# Reshaping a minibinder against a UspA domain

The target was a UspA (universal stress protein A) domain-containing protein from an alga of the Closterium peracerosum-strigosum-littorale complex. Its site combined a largely hydrophobic strand with flanking helices and loops bearing several basic side chains.

Target sequence: MAEEAVVKKRKVMVALDGSDFSRQAFDFAVAKIFRPEKDLVVLFNVRAASGDAGAENPILEEYKKLAEEKGLEHVTIEEKGDPREAIISTVEKESVDLLVIGSHGKGMTKRLLLGSVSDYCAHHSSCPVLIHRPQPKKA

Starting 63-residue binder: MEPKYYFYFDEDYENPIIIVSPKFKTPYAIYQKGDKVILKQGDDYISVDPKDYYDAIDFVLDQ

All structures and effects here came from comparing computed predictions, not from measurement. Target residues are labelled as such; all others belong to the binder.

Initially, Ile18 and Val20 in the binder's second strand paired with the backbone of target Ile131 and Val129. A helix presented Tyr53, Tyr54, Ile57, Asp58 and Leu61, while Tyr5 and Phe7 rested on target Leu114. Each mutant was built on the parent sequence, the best design up to that point, and compared with it.

## The helix and the first strand

The first mutant had threonine in place of Phe7, asparagine in place of Pro22 and phenylalanine in place of Leu61. Predicted affinity fell sharply. Positions 7 and 22 let go of target Leu114 and Ser126. Phe61 traded target Pro128 for target Leu130, which Ile57 no longer reached, suggesting that the ring crowded its neighbour.

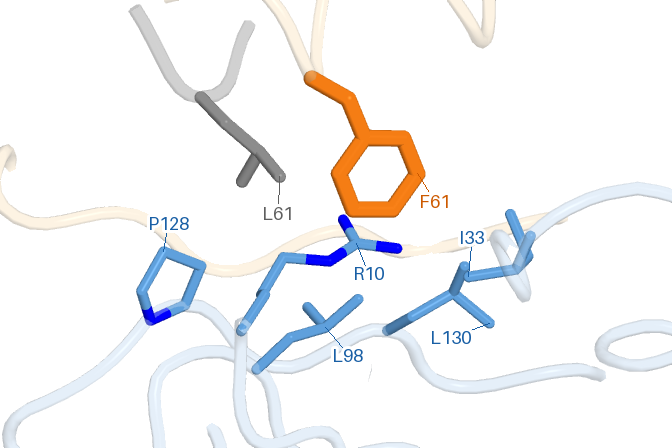
Phenylalanine (orange) in place of Leu61 (gray), with target Leu98, Pro128 and Leu130 in blue. Each close-up shows one of several predicted models, with close polar atoms joined by dashes; the text goes by what most predictions agree on, which may be fewer bonds.

With lysine in place of Pro3, threonine in place of Val20 and arginine in place of Tyr54, the design was expected to be a much weaker binder. It could not be placed reliably on the target. Pro3 and Val20 had lain against target His123 and Ala122, so added polarity there may have hurt, but no swap was isolated.

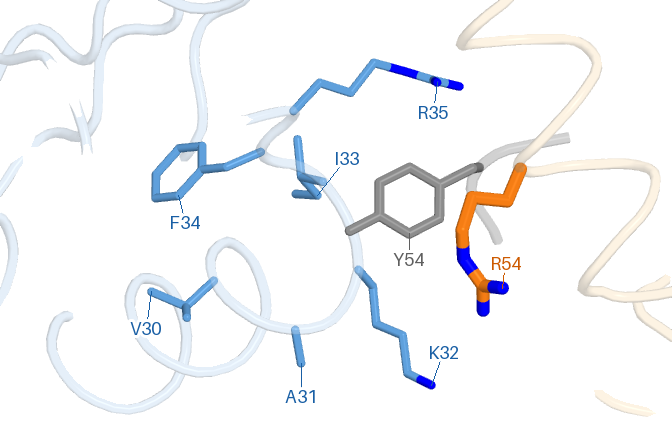
Arginine in place of Tyr54, overlaid on the parent's pose beside target residues Val30 to Arg35.

Proline in place of both Glu2 and Phe7, with asparagine in place of Tyr5, lowered predicted affinity. Both rings covering target Leu114 were gone, as was Tyr5's contact with target Ala122. Proline also lacks a backbone NH and generally suits strands poorly.

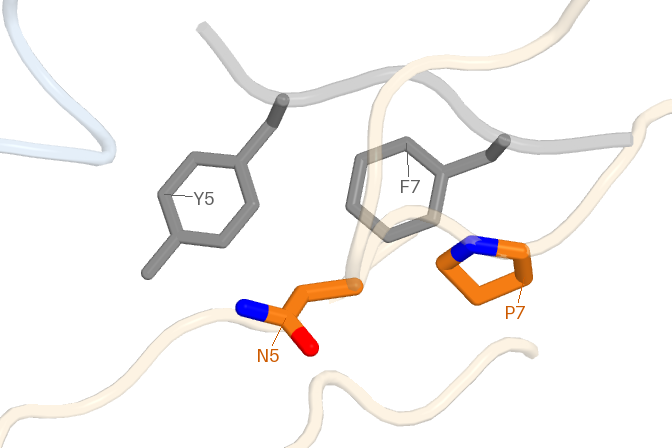
Asparagine in place of Tyr5 and proline in place of Phe7, with the parent overlaid on the new pose and no target residue near enough to draw.

Leucine in place of Phe7 and arginine in place of Phe9 left predicted affinity about level. The rings had met target Leu114 and Arg133, respectively; Leu7 only grazed the latter, and Arg9 found no lasting partner. The contacts did not explain this tolerance.

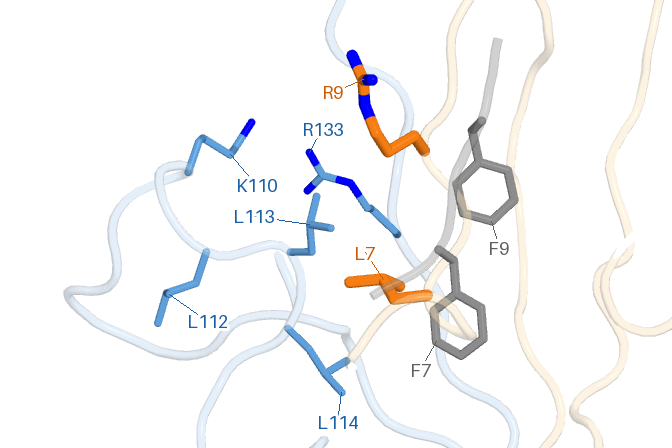
Leucine in place of Phe7 and arginine in place of Phe9, with target Leu112, Leu114 and Arg133.

With asparagine in place of Met1 and arginine in place of Tyr54, predicted affinity rose. Position 1 stayed clear of the target. Arg54 kept tyrosine's packing and its hydrogen bonds to the backbone of target Ala31 and Phe34, and added one to target Val30. Arginine's several donors suit the carbonyls exposed at a helix end, a plausible but unisolated contribution. Ile57 also reached target Ile33, and Asp58 gained a salt bridge to target Arg10. Both swaps entered the parent sequence.

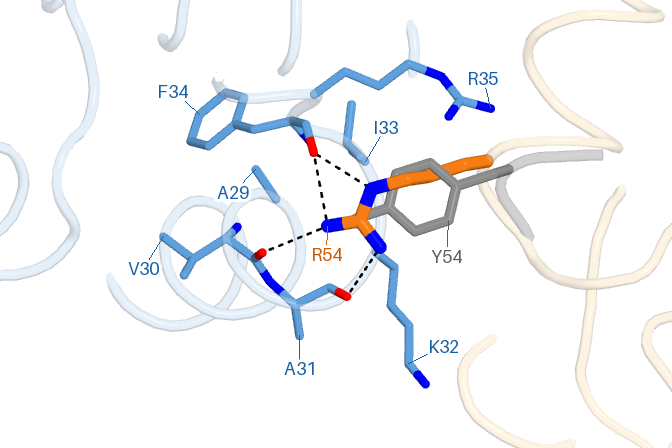
Arginine in place of Tyr54, with target Val30, Ala31 and Phe34.

## The hydrophobic centre and its flanking loops

Isoleucine in place of Asn15 and glutamate in place of Ile57 sent predicted affinity steeply down. No dependable binding arrangement emerged. Asn15 had touched target Phe28, while Ile57 had sat against target Ile33 and Leu130, where burying a charge would probably be costly.

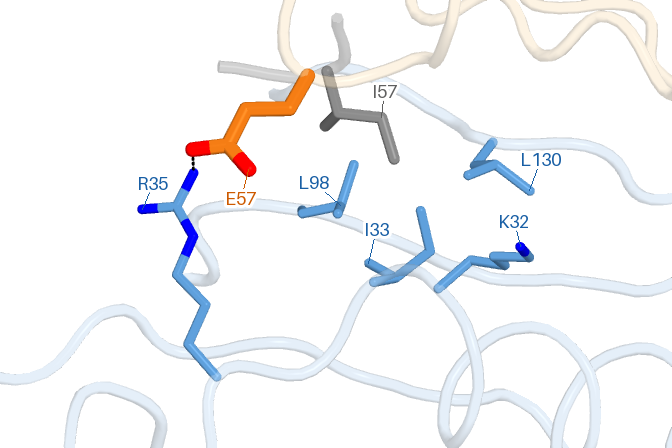
Glutamate in place of Ile57, with target Ile33, Leu98 and Leu130.

A mutant with glutamine in place of Phe7 and serine in place of Pro16 was expected to be a weaker binder. In the parent sequence, Phe7 and Phe9 now made backbone hydrogen bonds to target Leu112 and Lys110, and Lys4 and Tyr8 leaned on target Asp119 and Lys110. The mutant shifted and lost all these N-terminal contacts. New hydrogen bonds from Ser16 to target Arg133 and from Asn15 to target His132 apparently did not compensate.

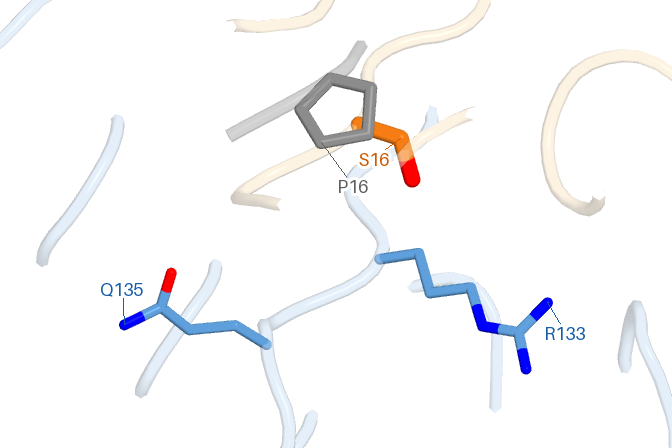
Serine in place of Pro16, with target Arg133 and Gln135.

Next came leucine in place of Glu2 and glutamate in place of both Phe9 and Arg54. Predicted affinity fell. As the binder shifted, Leu2 found target Leu114, but Glu9 lost its hold and Glu54 merely brushed target Lys32. A carboxylate cannot donate the hydrogen bonds that arginine had offered the target backbone.

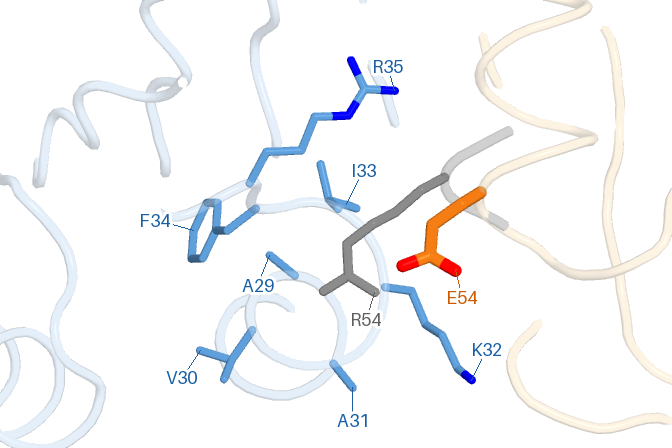
Glutamate in place of Arg54, with target residues Ala29 to Arg35.

Threonine in place of Ile19, alanine in place of Val20 and tryptophan in place of Tyr53 brought a large fall in predicted affinity. Ala20 kept its backbone bond to target Val129, but the smaller strand residues no longer covered target Leu130 and Ala122. Although Trp53 added target Ile33, the binder moved and shed N-terminal contacts. Strand pairing seemed to need side-chain packing too.

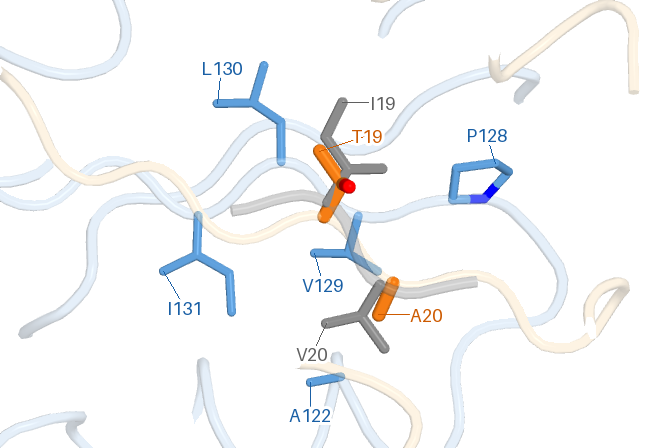
Threonine in place of Ile19 and alanine in place of Val20, with target Ala122, Val129 and Leu130.

Carrying leucine in place of Glu11 and serine in place of Ile57, the next design was expected to be a far weaker binder. Its position on the target was uncertain. Glu11 had hardly engaged the target, so the likelier cause was a small polar residue facing target Ile33 and Leu130.

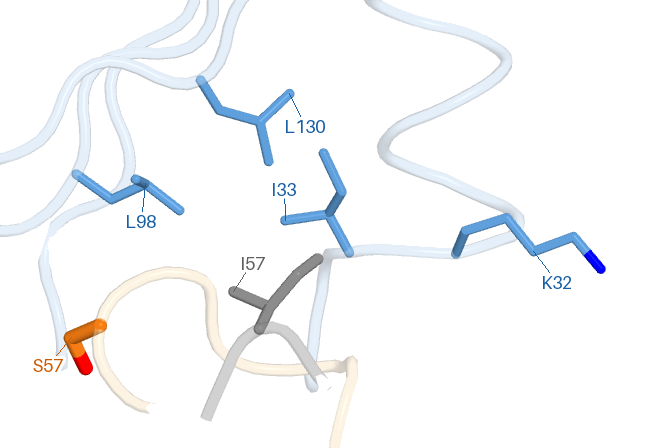
Serine in place of Ile57, overlaid on the parent's pose near target Ile33 and Leu130.

With lysine in place of Tyr8 and valine in place of Glu11, predicted affinity dropped. Tyr8 had lain along target Lys110, whereas Lys8 made no stable contact, perhaps through charge repulsion. Val11 only skimmed target Gln135 and Pro136, and the backbone bonds of Phe7 and Phe9 disappeared.

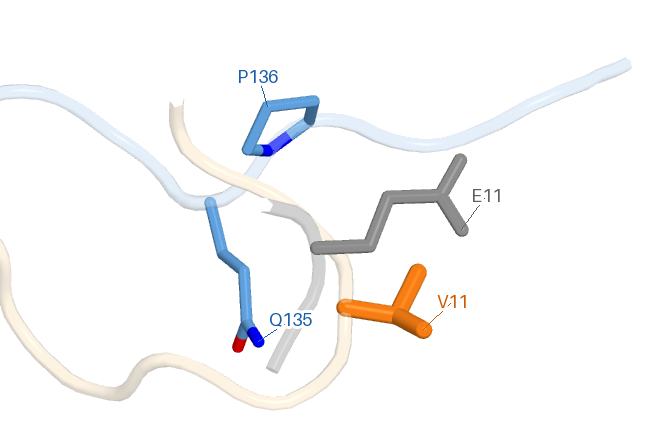
Valine in place of Glu11 near target Gln135 and Pro136, with the parent overlaid on the new pose.

Isoleucine in place of Glu11 and methionine in place of Val20 reduced predicted affinity. Ile11 had no regular partner, and Met20 preserved valine's contacts with target Ala122 and Val129. The losses lay at Lys4, Phe7 and Tyr8, for reasons the local contacts left unclear.

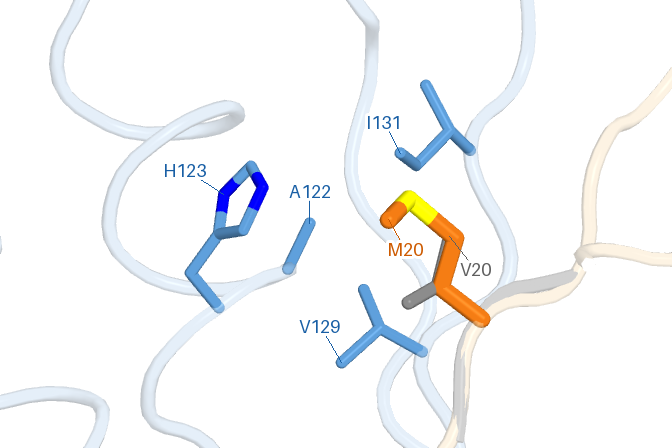
Methionine in place of Val20, with target Ala122, His123 and Val129.

## The N-terminal segment and the helix face

Another mutant combined proline in place of Glu2, glutamate in place of Tyr8 and aspartate in place of Arg54. It was expected to be a weaker binder. Pro2 reached target His123 and Glu8 met target Arg111, but Asp54 made none of arginine's hydrogen bonds, and Asp58 lost target Arg10. Again, an acid seemed ill suited to the end of the target helix.

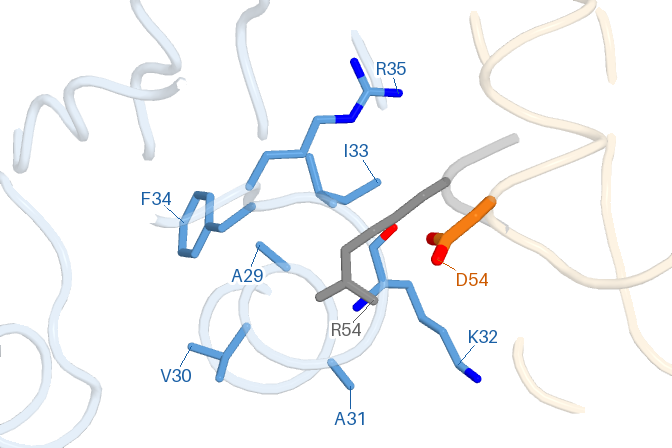
Aspartate in place of Arg54, with target residues Ala29 to Arg35.

With valine in place of Ser21 and tyrosine in place of Ile57, predicted affinity fell a long way. Val21 loosened from target Pro128, Tyr57 left target Ile33 and Leu130 for target Leu98, and the backbone bonds of Phe7 and Phe9 broke. Shape may therefore matter at position 57 as well as hydrophobicity.

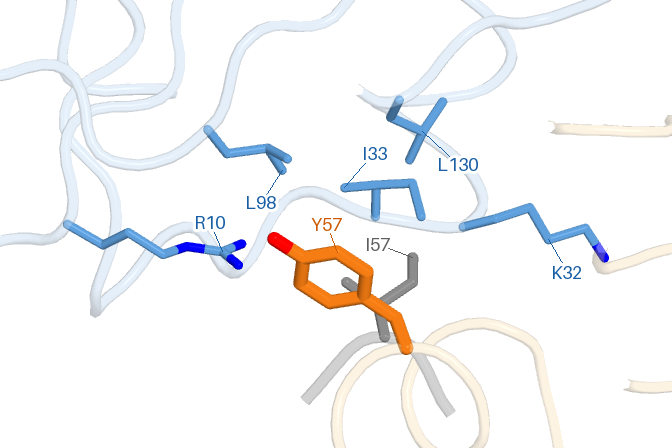
Tyrosine in place of Ile57, with target Ile33, Leu98 and Leu130.

Proline in place of Glu2, leucine in place of Ala29 and lysine in place of Asp44 raised predicted affinity. Where Glu2 had lacked a partner, proline's ring settled against target His123, and Arg54 gained packing against target Phe34. Leu29 and Lys44 stayed off the interface but might have acted through the fold or overall charge, so no single swap earned the credit. All three joined the parent sequence.

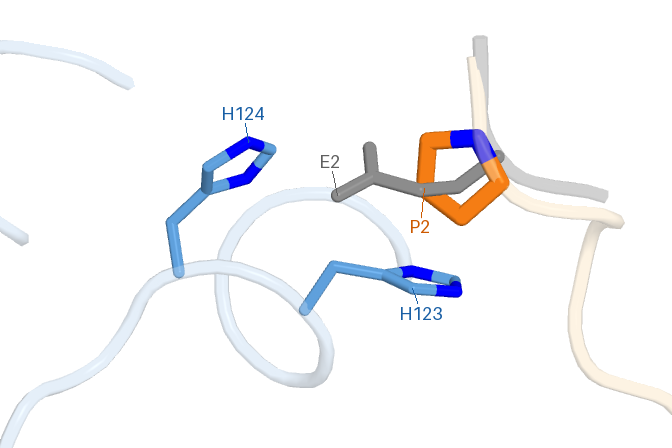
Proline in place of Glu2, with target His123 and His124.

Arginine in place of Pro3 and lysine in place of Glu11 left predicted affinity essentially unchanged. Position 3 kept its hydrogen bond to target His123, made through the binder's backbone, while Lys11 had no steady contact. A new salt bridge from Asp55 to target Arg35 may have offset packing lost at Pro2, Lys4 and Arg54.

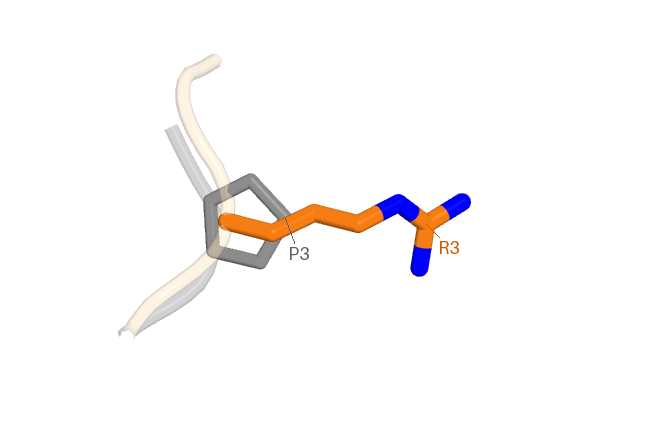
Arginine in place of Pro3, with no target residue near enough to draw.

With histidine in place of Pro3, tyrosine in place of Phe7 and leucine in place of Tyr53, the design was expected to be a much weaker binder. The modelled complex was too uncertain to interpret. Removing the ring that had met target Phe28 and Lys32, or adding a hydroxyl at position 7, could each have contributed.

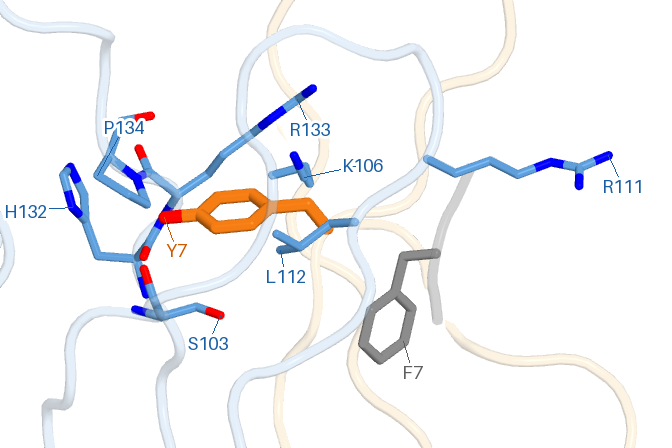
Tyrosine in place of Phe7, overlaid on the parent's pose near target Arg111, Leu112 and Arg133.

Isoleucine in place of Phe7, glutamate in place of Phe9 and tyrosine in place of Leu61 made predicted affinity fall. Ile7 lost target Leu112 and Leu114, Glu9 moved to target Leu113, and contacts at Pro2, Pro3 and Lys4 vanished. Tyr61 exchanged packing against target Leu98 for a hydrogen bond to the backbone of target Asp97, possibly a poor trade on a hydrophobic patch.

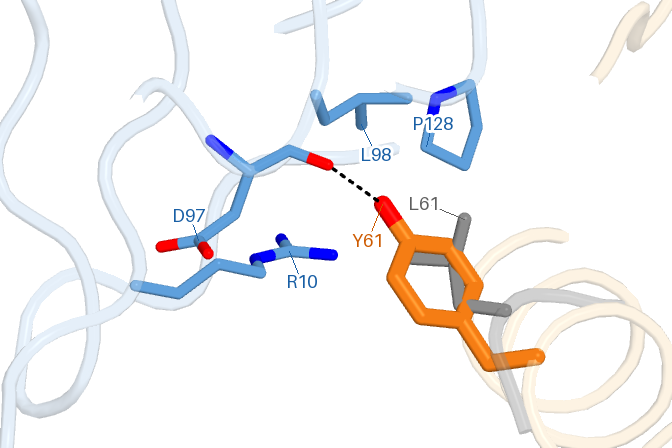
Tyrosine in place of Leu61, with target Asp97, Leu98 and Pro128.

With arginine in place of Pro3 and phenylalanine in place of Ile38, predicted affinity held roughly steady. Arg3 retained the backbone bond to target His123, and position 38 remained away from the target. Arg54 lost its packing against target Phe34 at no evident cost.

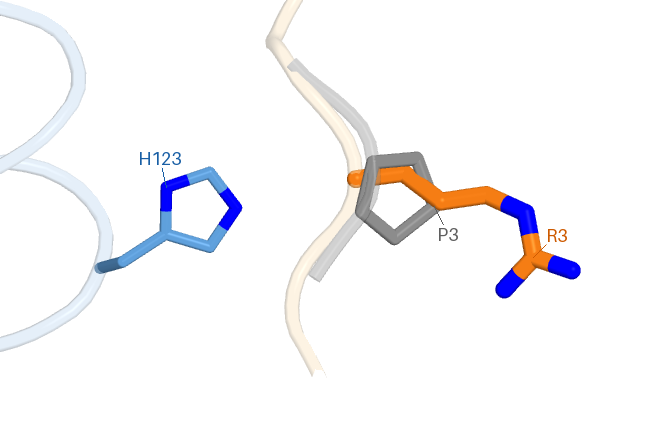
Arginine in place of Pro3, with target His123.

## The interface as a whole

The best design carried Asn1, Pro2, Leu29, Lys44 and Arg54, and was expected to be a stronger binder than the starting one.

Final sequence: NPPKYYFYFDEDYENPIIIVSPKFKTPYLIYQKGDKVILKQGDKYISVDPKDYRDAIDFVLDQ

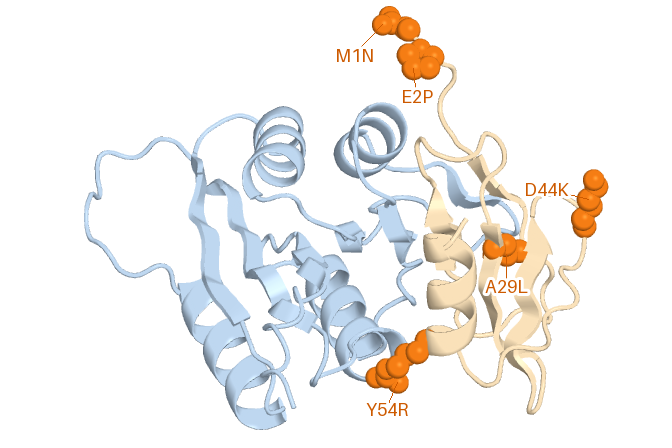
The final complex, with the target pale blue, the binder pale orange and the changed side chains as orange spheres.

Because swaps came in groups, preferences at single positions remained inferences. The predictions favored a hydrophobic strand, Ile17 to Val20, paired with target Val129 and Ile131 and covering target Leu130 and Ala122. On the helix, they favored an aromatic ring at 53, isoleucine at 57 and leucine at 61 for packing, arginine at 54 to bond with the target backbone, and aspartate at 58 to meet target Arg10 and Arg35.

Near the N-terminus, the favored design set Pro2 against target His123 and aromatic residues 5 to 9 along target Lys110 to Leu114. This segment had some latitude, tolerating arginine at 3, or leucine at 7 together with arginine at 9. The predictions argued against acids at 9 or 54, small polar residues at 5, polar residues at 7, smaller side chains at 19 and 20, rings at 61 and, above all, a charged, small polar or bulky aromatic residue at 57.